Q: What surface of the target does this antibody Fv cover?

A: It covers a largely helical, highly charged face and the adjoining loops of a SufE family protein from Balneatrix alpica. All structures and outcomes here are predictions about the interface, unsupported by experiment.

Q: Here is the target: MTAITQADALMQLRQHPWLEQSRATLLQPLMQANGWEGRYRELMRLGKELPALPATLLAQAEPIQGCESAVNWVYGLAEDQRFYCWLDGDARIIKGLLAILLLQVNGQPLAQLQTWDGAEDFAALQLERHLSPSRGNGLRLIRQRIQAAISELSQPS

And here is the starting Fv: VH: EVQLVQSGAEVKKPGESLKISCQAFGYTFDDYDIEWIRQMPGQGLEWIGLIDPGISFTNYNENFKGQATLSADKSSSTAYLQWSSLKASDTAMYFCAREDQTFTGIGGLAYWGQGTMVTVSS VL: DVVMTQTPLSLPVTPGEPASISCTSGQSLVLRNGDTSLHWYLQKPGQSPKLLIYKVSNRASGVPDRFSGSGSGTDFTLKISRVEAEDVGVYFCSQDVDDTPTFGQGTKLEIK

This is the structural model for those sequences.
């Protein structure tokens, strides 16, 4: 799937009301939650809010390889040189993790993403130590795939 | 196909404990929550709680904390509801349920077990 | 807990006629993404509940188009344009906007 064929779909995501709110605002309840139980509940709420992939895109979406839970996405570079993606997964907790990643990368200048590794918010929230091995491995694979996409889009044609 | 199969009906006396099962088929058990709901005879639905089997995380309705205990056995893909010190008012149909796949934005509980009738009488 | 109130609680209907069920929540069911976490279930006699409508107006798989949902904020309606014999059962509205999902009392639909 080429970045050009995904452009109209990614424009729908850019206009979503959820993304008009700042990352700091959307993550605030999670950052302020008390203990792991509180963070888990806020992560599940965040997962409910992740915009679902439109049905018209689902057949074109790329699966992220190696994840036990199904994770699909589309991505591209807009004319303003900003990276956009639409991530979706099977389970509410997985969707919460995907929402954190989406808020880190979506709409950012591609140049600023060159050193992105996705670890910061997860470390600050102490989430990785509470994930099952399957979920932790899946998160690592998702981060690596996004890093590869950023590198791919940075290459001269 | 996703299927949830519950253990059979039970007749109990007040003060006894309950343990009913919900065996999951057709999906990766560890990756999805199992939710429990009860329905007293002729009445509505009450959410009891949920369990994330992958990490054994539980969240309970405050009305049932101290009475209900949720657990899971990953090797058999089975969730359990335990109820301590049953009362006649705990007579109900008990259901396990799961949400649908999230790719289409579907909400709510799409998959339900067949229910387990629990009768508590002296 | 979010209180969910259904009216009517009993709904006798002549086959072929429309039916309407109201559901009111004690607080807004709107999430920050604009979705409204209001769902409808049908429990046919002797069966488990079945998801009928999710997020106010979206029909679950296999649900006939004679079923429709509408509403916003705190006031919601389920409509059946033409009731059939297979529609008999108890209808529940439900919210899952917060940590503790709650259900309406149920509306028993019967063929008269």
């Amino acid at each position: 799937m080429t970045a050009i064929t995904q452009a109209d779909a990614l424009m729908q995501l850019r206009q979503h009301p959820w993304l008009e709110q700042s990352r700091a605002t959307l993550l605030q309840p999670l950052m302020q939650a008390n203990g792991w139980e509180g963070r888990y509940r806020e992560l599940m709420r965040l997962g409910k809010e992740l915009p679902a992939l439109p049905a018209t895109l689902l057949a074109q979406a790329e699966p992220i390889q190696g994840c036990e839970s199904a994770v699909n996405w589309v991505y591209g570079l807009a004319e303003d040189q900003r990276f956009y993606c639409w991530l979706d997964g099977d389970a509410r907790i997985i969707k919460g993790l995907l929402a954190i990643l989406l808020l880190q990368v979506n709409g950012q200048p591609l140049a600023q993403l060159q050193t992105w590794d996705g670890a910061e918010d997860f470390a600050a929230l102490q989430l990785e130590r509470h994930l099952s091995p399957s979920r932790g491995n899946g998160l690592r694979l998702i981060r690596q795939r996004i890093q590869a996409a950023i590198s791919e889009l940075s290459q001269p044609s | 196909e996703v299927q949830l199969v519950q253990s059979g009906a039970e007749v109990k006396k007040p003060g006894e404990s309950l343990k009913i099962s919900c065996q999951a088929f057709g999906y990766t058990f560890d990756d999805y929550d199992i939710e429990w709901i009860r329905q007293m005879p002729g009445q509505g639905l009450e959410w009891i709680g949920l369990i994330d089997p992958g990490i054994s995380f539980t969240n309970y309705n405050e009305n049932f904390k101290g009475q209900a205990t949720l657990s899971a056995d990953k090797s058999s893909s089975t969730a359990y509801l335990q109820w301590s010190s049953l009362k006649a008012s705990d007579t109900a149909m008990y259901f396990c349920a799961r949400e649908d796949q999230t790719f289409t934005g579907i909400g709510g509980l799409a998959y339900w077990g067949q229910g387990t009738m629990v009768t508590v009488s002296s | 807990d979010v209180v969910m109130t259904q009216t009517p609680l009993s709904l006798p209907v002549t086959p072929g006629e429309p039916a309407s069920i109201s559901c009111t929540s004690g607080q807004s069911l709107v999430l920050r993404n604009g979705d409204t976490s209001l769902h409808w279930y049908l429990q046919k006699p002797g069966q488990s509940p079945k998801l009928l409508i999710y997020k106010v107006s979206n029909r679950a798989s296999g649900v006939p188009d004679r079923f429709s949902g509408s509403g916003s904020g705190t006031d919601f309606t389920l409509k059946i344009s033409r009731v059939e014999a297979e529609d008999v059962g108890v209808y529940f509205c439900s919210q899952d906007v917060d940590d503790t999902p709650t259900f309406g009392q149920g509306t028993k639909l019967e063929i008269k």

Numbering runs sequentially along each chain. Antibody residues are marked VH or VL, and all others are the target's. What does VH Phe103→Ser do?

A: The predicted effect is neutral, so the working design stays. In CDR-H3, the ring lies against Leu58, Ala70, Asn72 and Asp88 through Asp90, whereas serine only grazes the target. The contacts don't explain why this loss is tolerated.

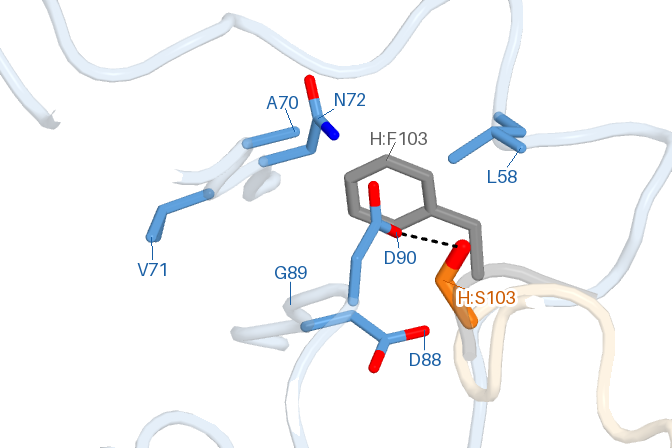
VH Phe103→Ser near Leu58, Asn72 and Asp88, with the old side chain gray, the new one orange and target residues blue. Each close-up shows one of several predicted models, with close polar atoms joined by dashes; some don't hold up in repeat predictions, and the text doesn't count them.

Q: And VL Leu31→Lys?

A: The modelled interface deteriorates sharply. This CDR-L1 leucine rests against Lys48 and Glu49, and with lysine the Fv has no reliable placement. A positive charge beside Lys48 may be unwelcome.

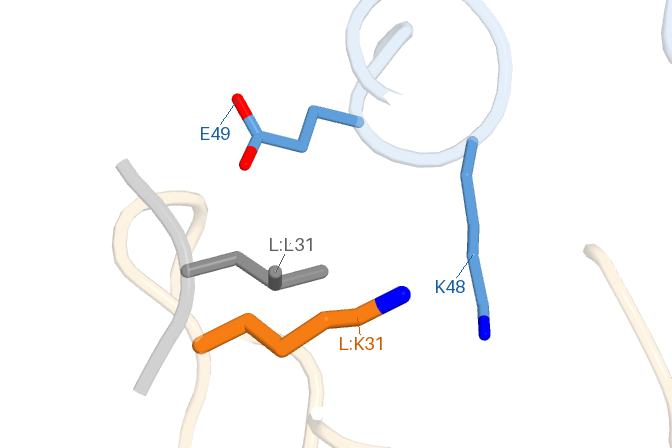
VL Leu31→Lys beside Lys48 and Glu49.

Q: What about VH Tyr32→Phe with VL Leu31→Trp and VL Asn33→His?

A: This is a far poorer predicted binder, with no trustworthy pose. Phenylalanine lacks the hydroxyl with which VH Tyr32 can hydrogen-bond to Asp90. The larger VL residues may crowd the spot where VL Asn33 meets Trp18 and the Glu49 backbone, but the mutations can't be judged separately.

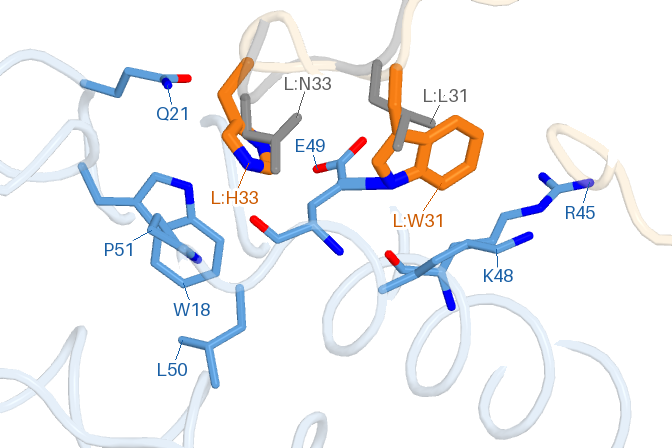
VL Asn33→His and VL Leu31→Trp near Trp18, Lys48 and Glu49.

Q: How do VH Asp52→Tyr and VH Phe57→Leu fare?

A: The modelled interface holds level, and neither is kept. In CDR-H2, VH Asp52 gives up a hydrogen bond to Tyr40 and a salt bridge to Arg135, and the tyrosine leans on Ile93. VH Leu57 retains Glu37 and Tyr40 and adds Arg41. VH Asp31 takes over pairing with Arg135, which may offset the loss.

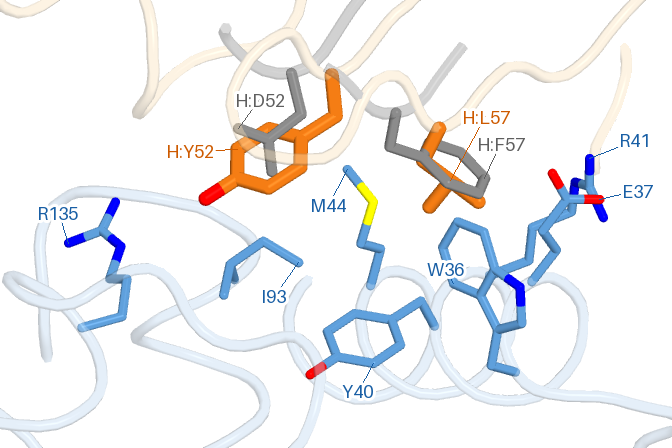
VH Phe57→Leu and VH Asp52→Tyr with Tyr40, Arg41, Ile93 and Arg135.

Q: Suppose the step is VH Asp31→Phe, VL Asn33→Asp and VL Asp99→Ser?

A: The predicted effect is strongly negative, and the pose becomes uncertain. Removing the acid near Glu68 should ease repulsion, but VL Asp33 would put another beside Glu49, and serine cannot keep VL Asp99's salt bridges to Arg41 and Arg45. Any of the three could contribute.

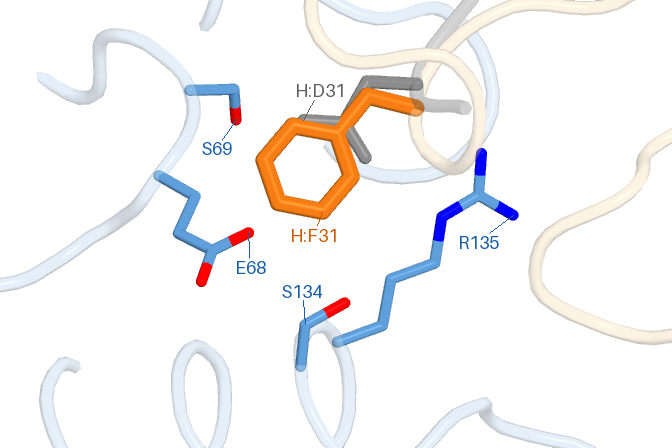
VH Asp31→Phe near Glu68, Ser69 and Arg135.

Q: What does VH Asp33→Glu do?

A: The modelled interface improves, and the mutation enters the working design. The CDR-H1 aspartate only brushes Tyr40 and Met44, while glutamate lies against Arg92. Its extra methylene probably brings the negative charge within reach of that arginine.

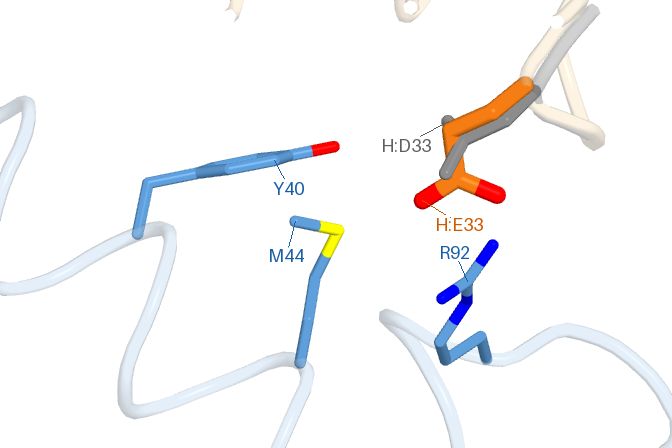
VH Asp33→Glu among Tyr40, Met44 and Arg92.

Q: And VH Leu50→Ile, VL Asn33→Leu and VL Asp35→Leu?

A: They give a much poorer predicted binder that cannot be placed with confidence. VH Leu50 hardly reaches Met44, and VL Asp35 has no lasting target contact. That makes VL Asn33 a suspect, though unproven, since a leucine side chain cannot hydrogen-bond to the Glu49 backbone.

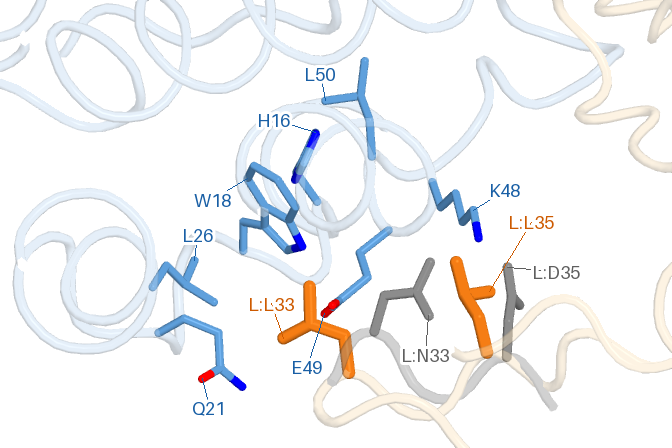
VL Asn33→Leu and VL Asp35→Leu near Trp18, Lys48 and Glu49.

Q: What happens with VH Phe103→Ile?

A: The predicted effect is negative, so phenylalanine stays. Isoleucine fails to settle on the patch around Leu58 and Asp88, perhaps because it is shorter, and the backbone of VL Val97 loses its hydrogen bond to Arg45. Since serine is tolerated here, lost packing alone is an incomplete explanation.

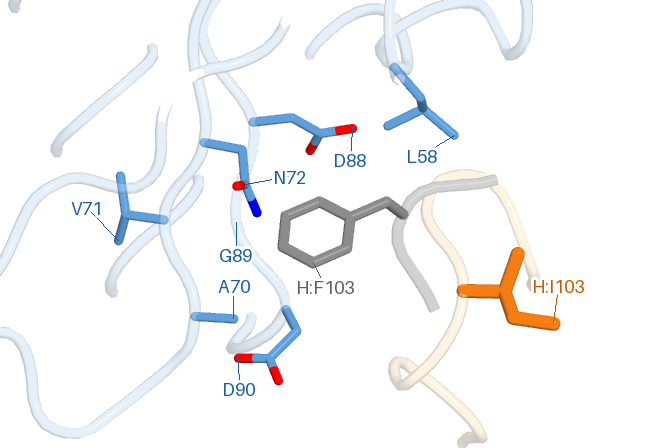
VH Phe103→Ile near Leu58, Ala70 and Asp88.

Q: How about VL Arg32→Tyr with VL Asp99→Glu?

A: The modelled interface deteriorates greatly. Tyrosine still touches Leu26 and Glu49, but the Glu49 salt bridge goes, as do hydrogen bonds to Gln21, Thr25 and Leu26. VL Glu99 preserves the pairing with Arg41, while VL Val97 lets go of Arg45. The lost polar contacts may matter, but neither mutation is isolated.

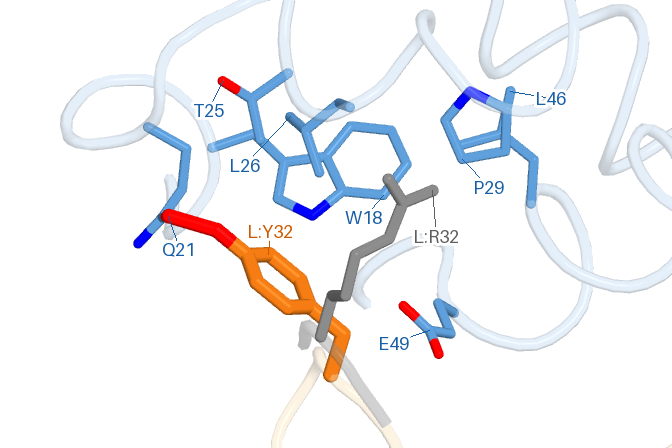
VL Arg32→Tyr with Gln21, Thr25, Leu26 and Glu49.

Q: What comes of VH Phe57→Leu, VH Thr104→Ser and VL Asp99→Leu?

A: The result is a better predicted binder, and all three carry forward. In CDR-L3, VL Leu99 trades the Arg41 salt bridge for packing against Arg41, Met44, Arg45 and Arg92. VH Leu57 adds Arg41 and Met44, the VH Thr58 backbone bonds to Arg41, and VH Ser104 remains peripheral. Methionine and the arginines' hydrocarbon stems plausibly form a surface that suits leucine, though the credit belongs to the set.

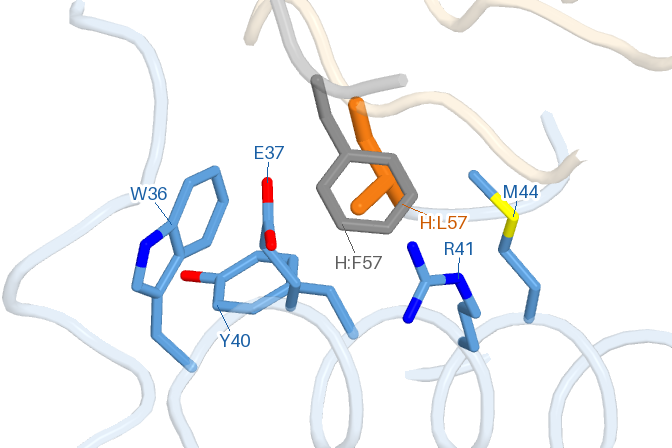
VH Phe57→Leu against Glu37, Tyr40, Arg41 and Met44.

Q: What does VH Phe103→Ile do in this working design?

A: The prediction is essentially unchanged, and the mutation is not adopted. This time isoleucine keeps much of the ring's footprint, including Leu58, Ala70, Asn72 and Asp88. Its fit apparently depends on the surrounding sequence.

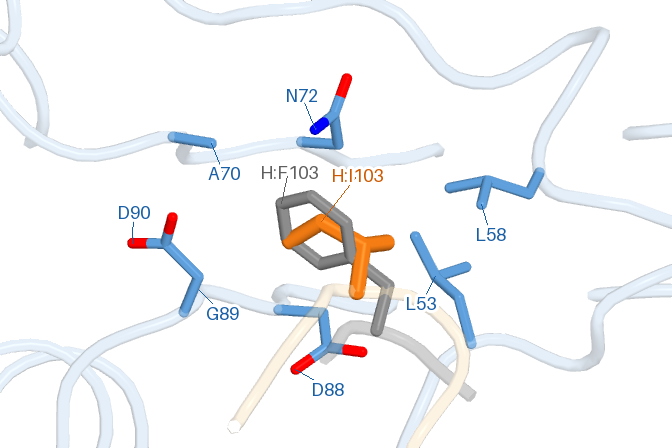
VH Phe103→Ile beside Leu58, Asn72 and Gly89.

Q: And VL Arg32→Phe?

A: The predicted effect is neutral, and arginine remains. Phenylalanine gives up Gln21 and the Glu49 salt bridge, yet still lies against Leu26 and Glu49 and keeps its backbone hydrogen bond to the latter. VL Leu31 and VL Asn33 gain contacts with Glu49, possibly compensating.

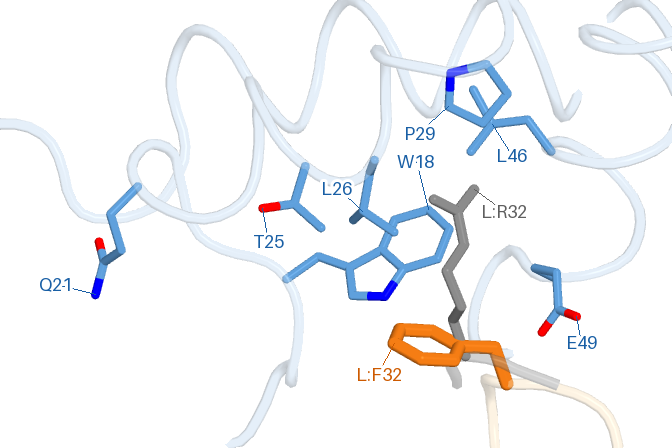
VL Arg32→Phe near Gln21, Leu26 and Glu49.

Q: What about VH Glu33→Asn with VL Leu31→Tyr?

A: The pair makes a poorer predicted binder. The shorter, uncharged asparagine hydrogen-bonds to Tyr40 but loses Met44 and the salt bridge to Arg92, and VH Leu57 slips off Arg41 and Met44. Tyrosine touches Lys48 as leucine does, so the VH mutation seems the likelier cause.

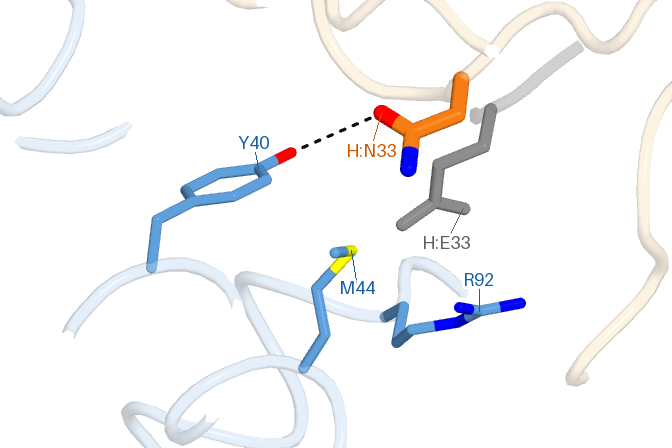
VH Glu33→Asn among Tyr40, Met44 and Arg92.

Q: How do VH Asp52→Leu and VL Pro101→Ala fare?

A: The predicted effect is positive, and both join the working design. VH Leu52 exchanges Met44 and the Arg135 salt bridge for a nonpolar contact with Ile93. VH Asp31 picks up Arg135 and the VH Gln101 backbone bonds to Lys95, although VH Glu35 loses its bridge to Arg92. VL position 101 makes no lasting target contact either way, but could influence loop shape.

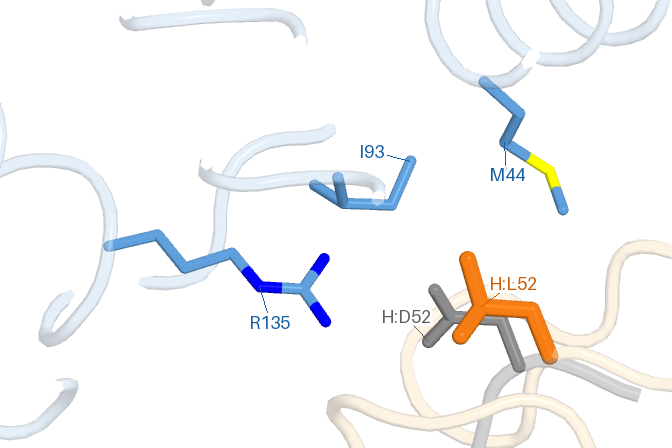
VH Asp52→Leu with Met44, Ile93 and Arg135.

Q: Suppose the step is VH Gly105→Pro, VL Leu31→Tyr and VL Asp98→Arg?

A: The modelled interface deteriorates. VL Arg98 finds Glu42, but turns a salt bridge with Arg45 into a meeting of positive charges, a plausible cost. VL Tyr31 adds Glu49, while proline loses glycine's faint touch on Ala52 and may restrict CDR-H3. Hydrogen bonds from the antibody backbone to Lys95 and Lys48 also disappear.

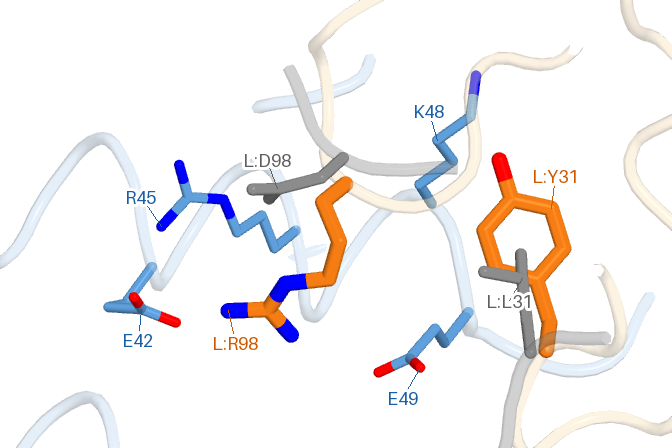
VL Asp98→Arg and VL Leu31→Tyr near Glu42, Arg45, Lys48 and Glu49.

Q: And VH Glu33→Gln?

A: The predicted effect is negative. Glutamine is about the size of glutamate, yet it merely skims Met44 and Arg92, with no salt bridge, and VH Gln101 loses its bond to Lys95. This suggests that the position needs charge as well as length.

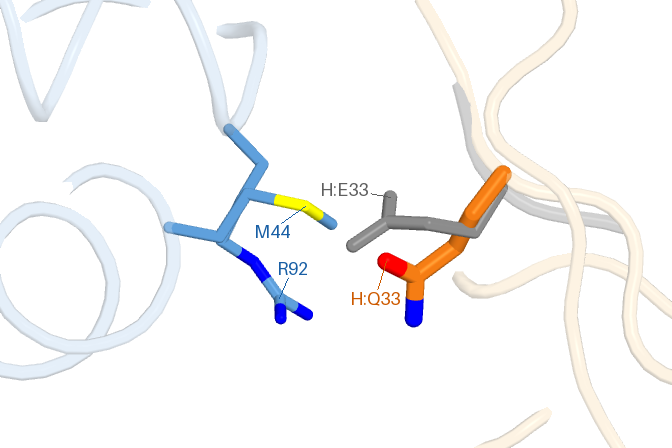
VH Glu33→Gln beside Met44 and Arg92.

Q: Which design comes out best overall?

A: It is the one with VH Asp33→Glu, VH Asp52→Leu, VH Phe57→Leu, VH Thr104→Ser, VL Asp99→Leu and VL Pro101→Ala, a far better predicted binder than the start, with a confidently modelled interface. Its sequence is: VH: EVQLVQSGAEVKKPGESLKISCQAFGYTFDDYEIEWIRQMPGQGLEWIGLILPGISLTNYNENFKGQATLSADKSSSTAYLQWSSLKASDTAMYFCAREDQTFSGIGGLAYWGQGTMVTVSS VL: DVVMTQTPLSLPVTPGEPASISCTSGQSLVLRNGDTSLHWYLQKPGQSPKLLIYKVSNRASGVPDRFSGSGSGTDFTLKISRVEAEDVGVYFCSQDVDLTATFGQGTKLEIK

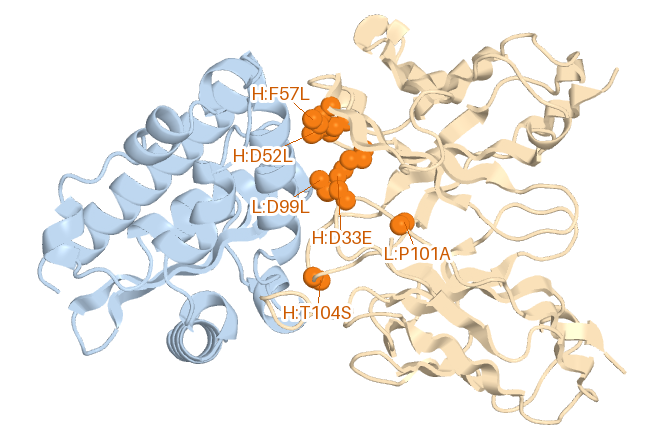
The final complex, with the target pale blue, the binder pale orange and side chains that differ from the start as orange spheres.

Q: So what does this target want from a binder?

A: The predictions favor acids that reach its basic residues: VH Glu33 and VH Glu99 at Arg92, VH Asp31 at Arg135, VL Asp96 at Lys48 and VL Asp98 at Arg45. VH Glu33 has the clearest support, since both the shorter acid and the matching amide do worse. Among these charges they favor leucines, with VH Leu52 on Ile93 and VH Leu57 and VL Leu99 around Arg41, although each arrives alongside other mutations.

They also favor keeping VL Leu31 on Lys48 and VL Asn33 against Trp18 and Glu49. Every step altering either does worse, though only VL Leu31→Lys is seen alone. VH Phe103 and VL Arg32 tolerate some replacements, without gain. The changes to avoid, on these predictions, are neutralizing VH Glu33 and placing positive charge beside Lys48 or, less certainly, Arg45.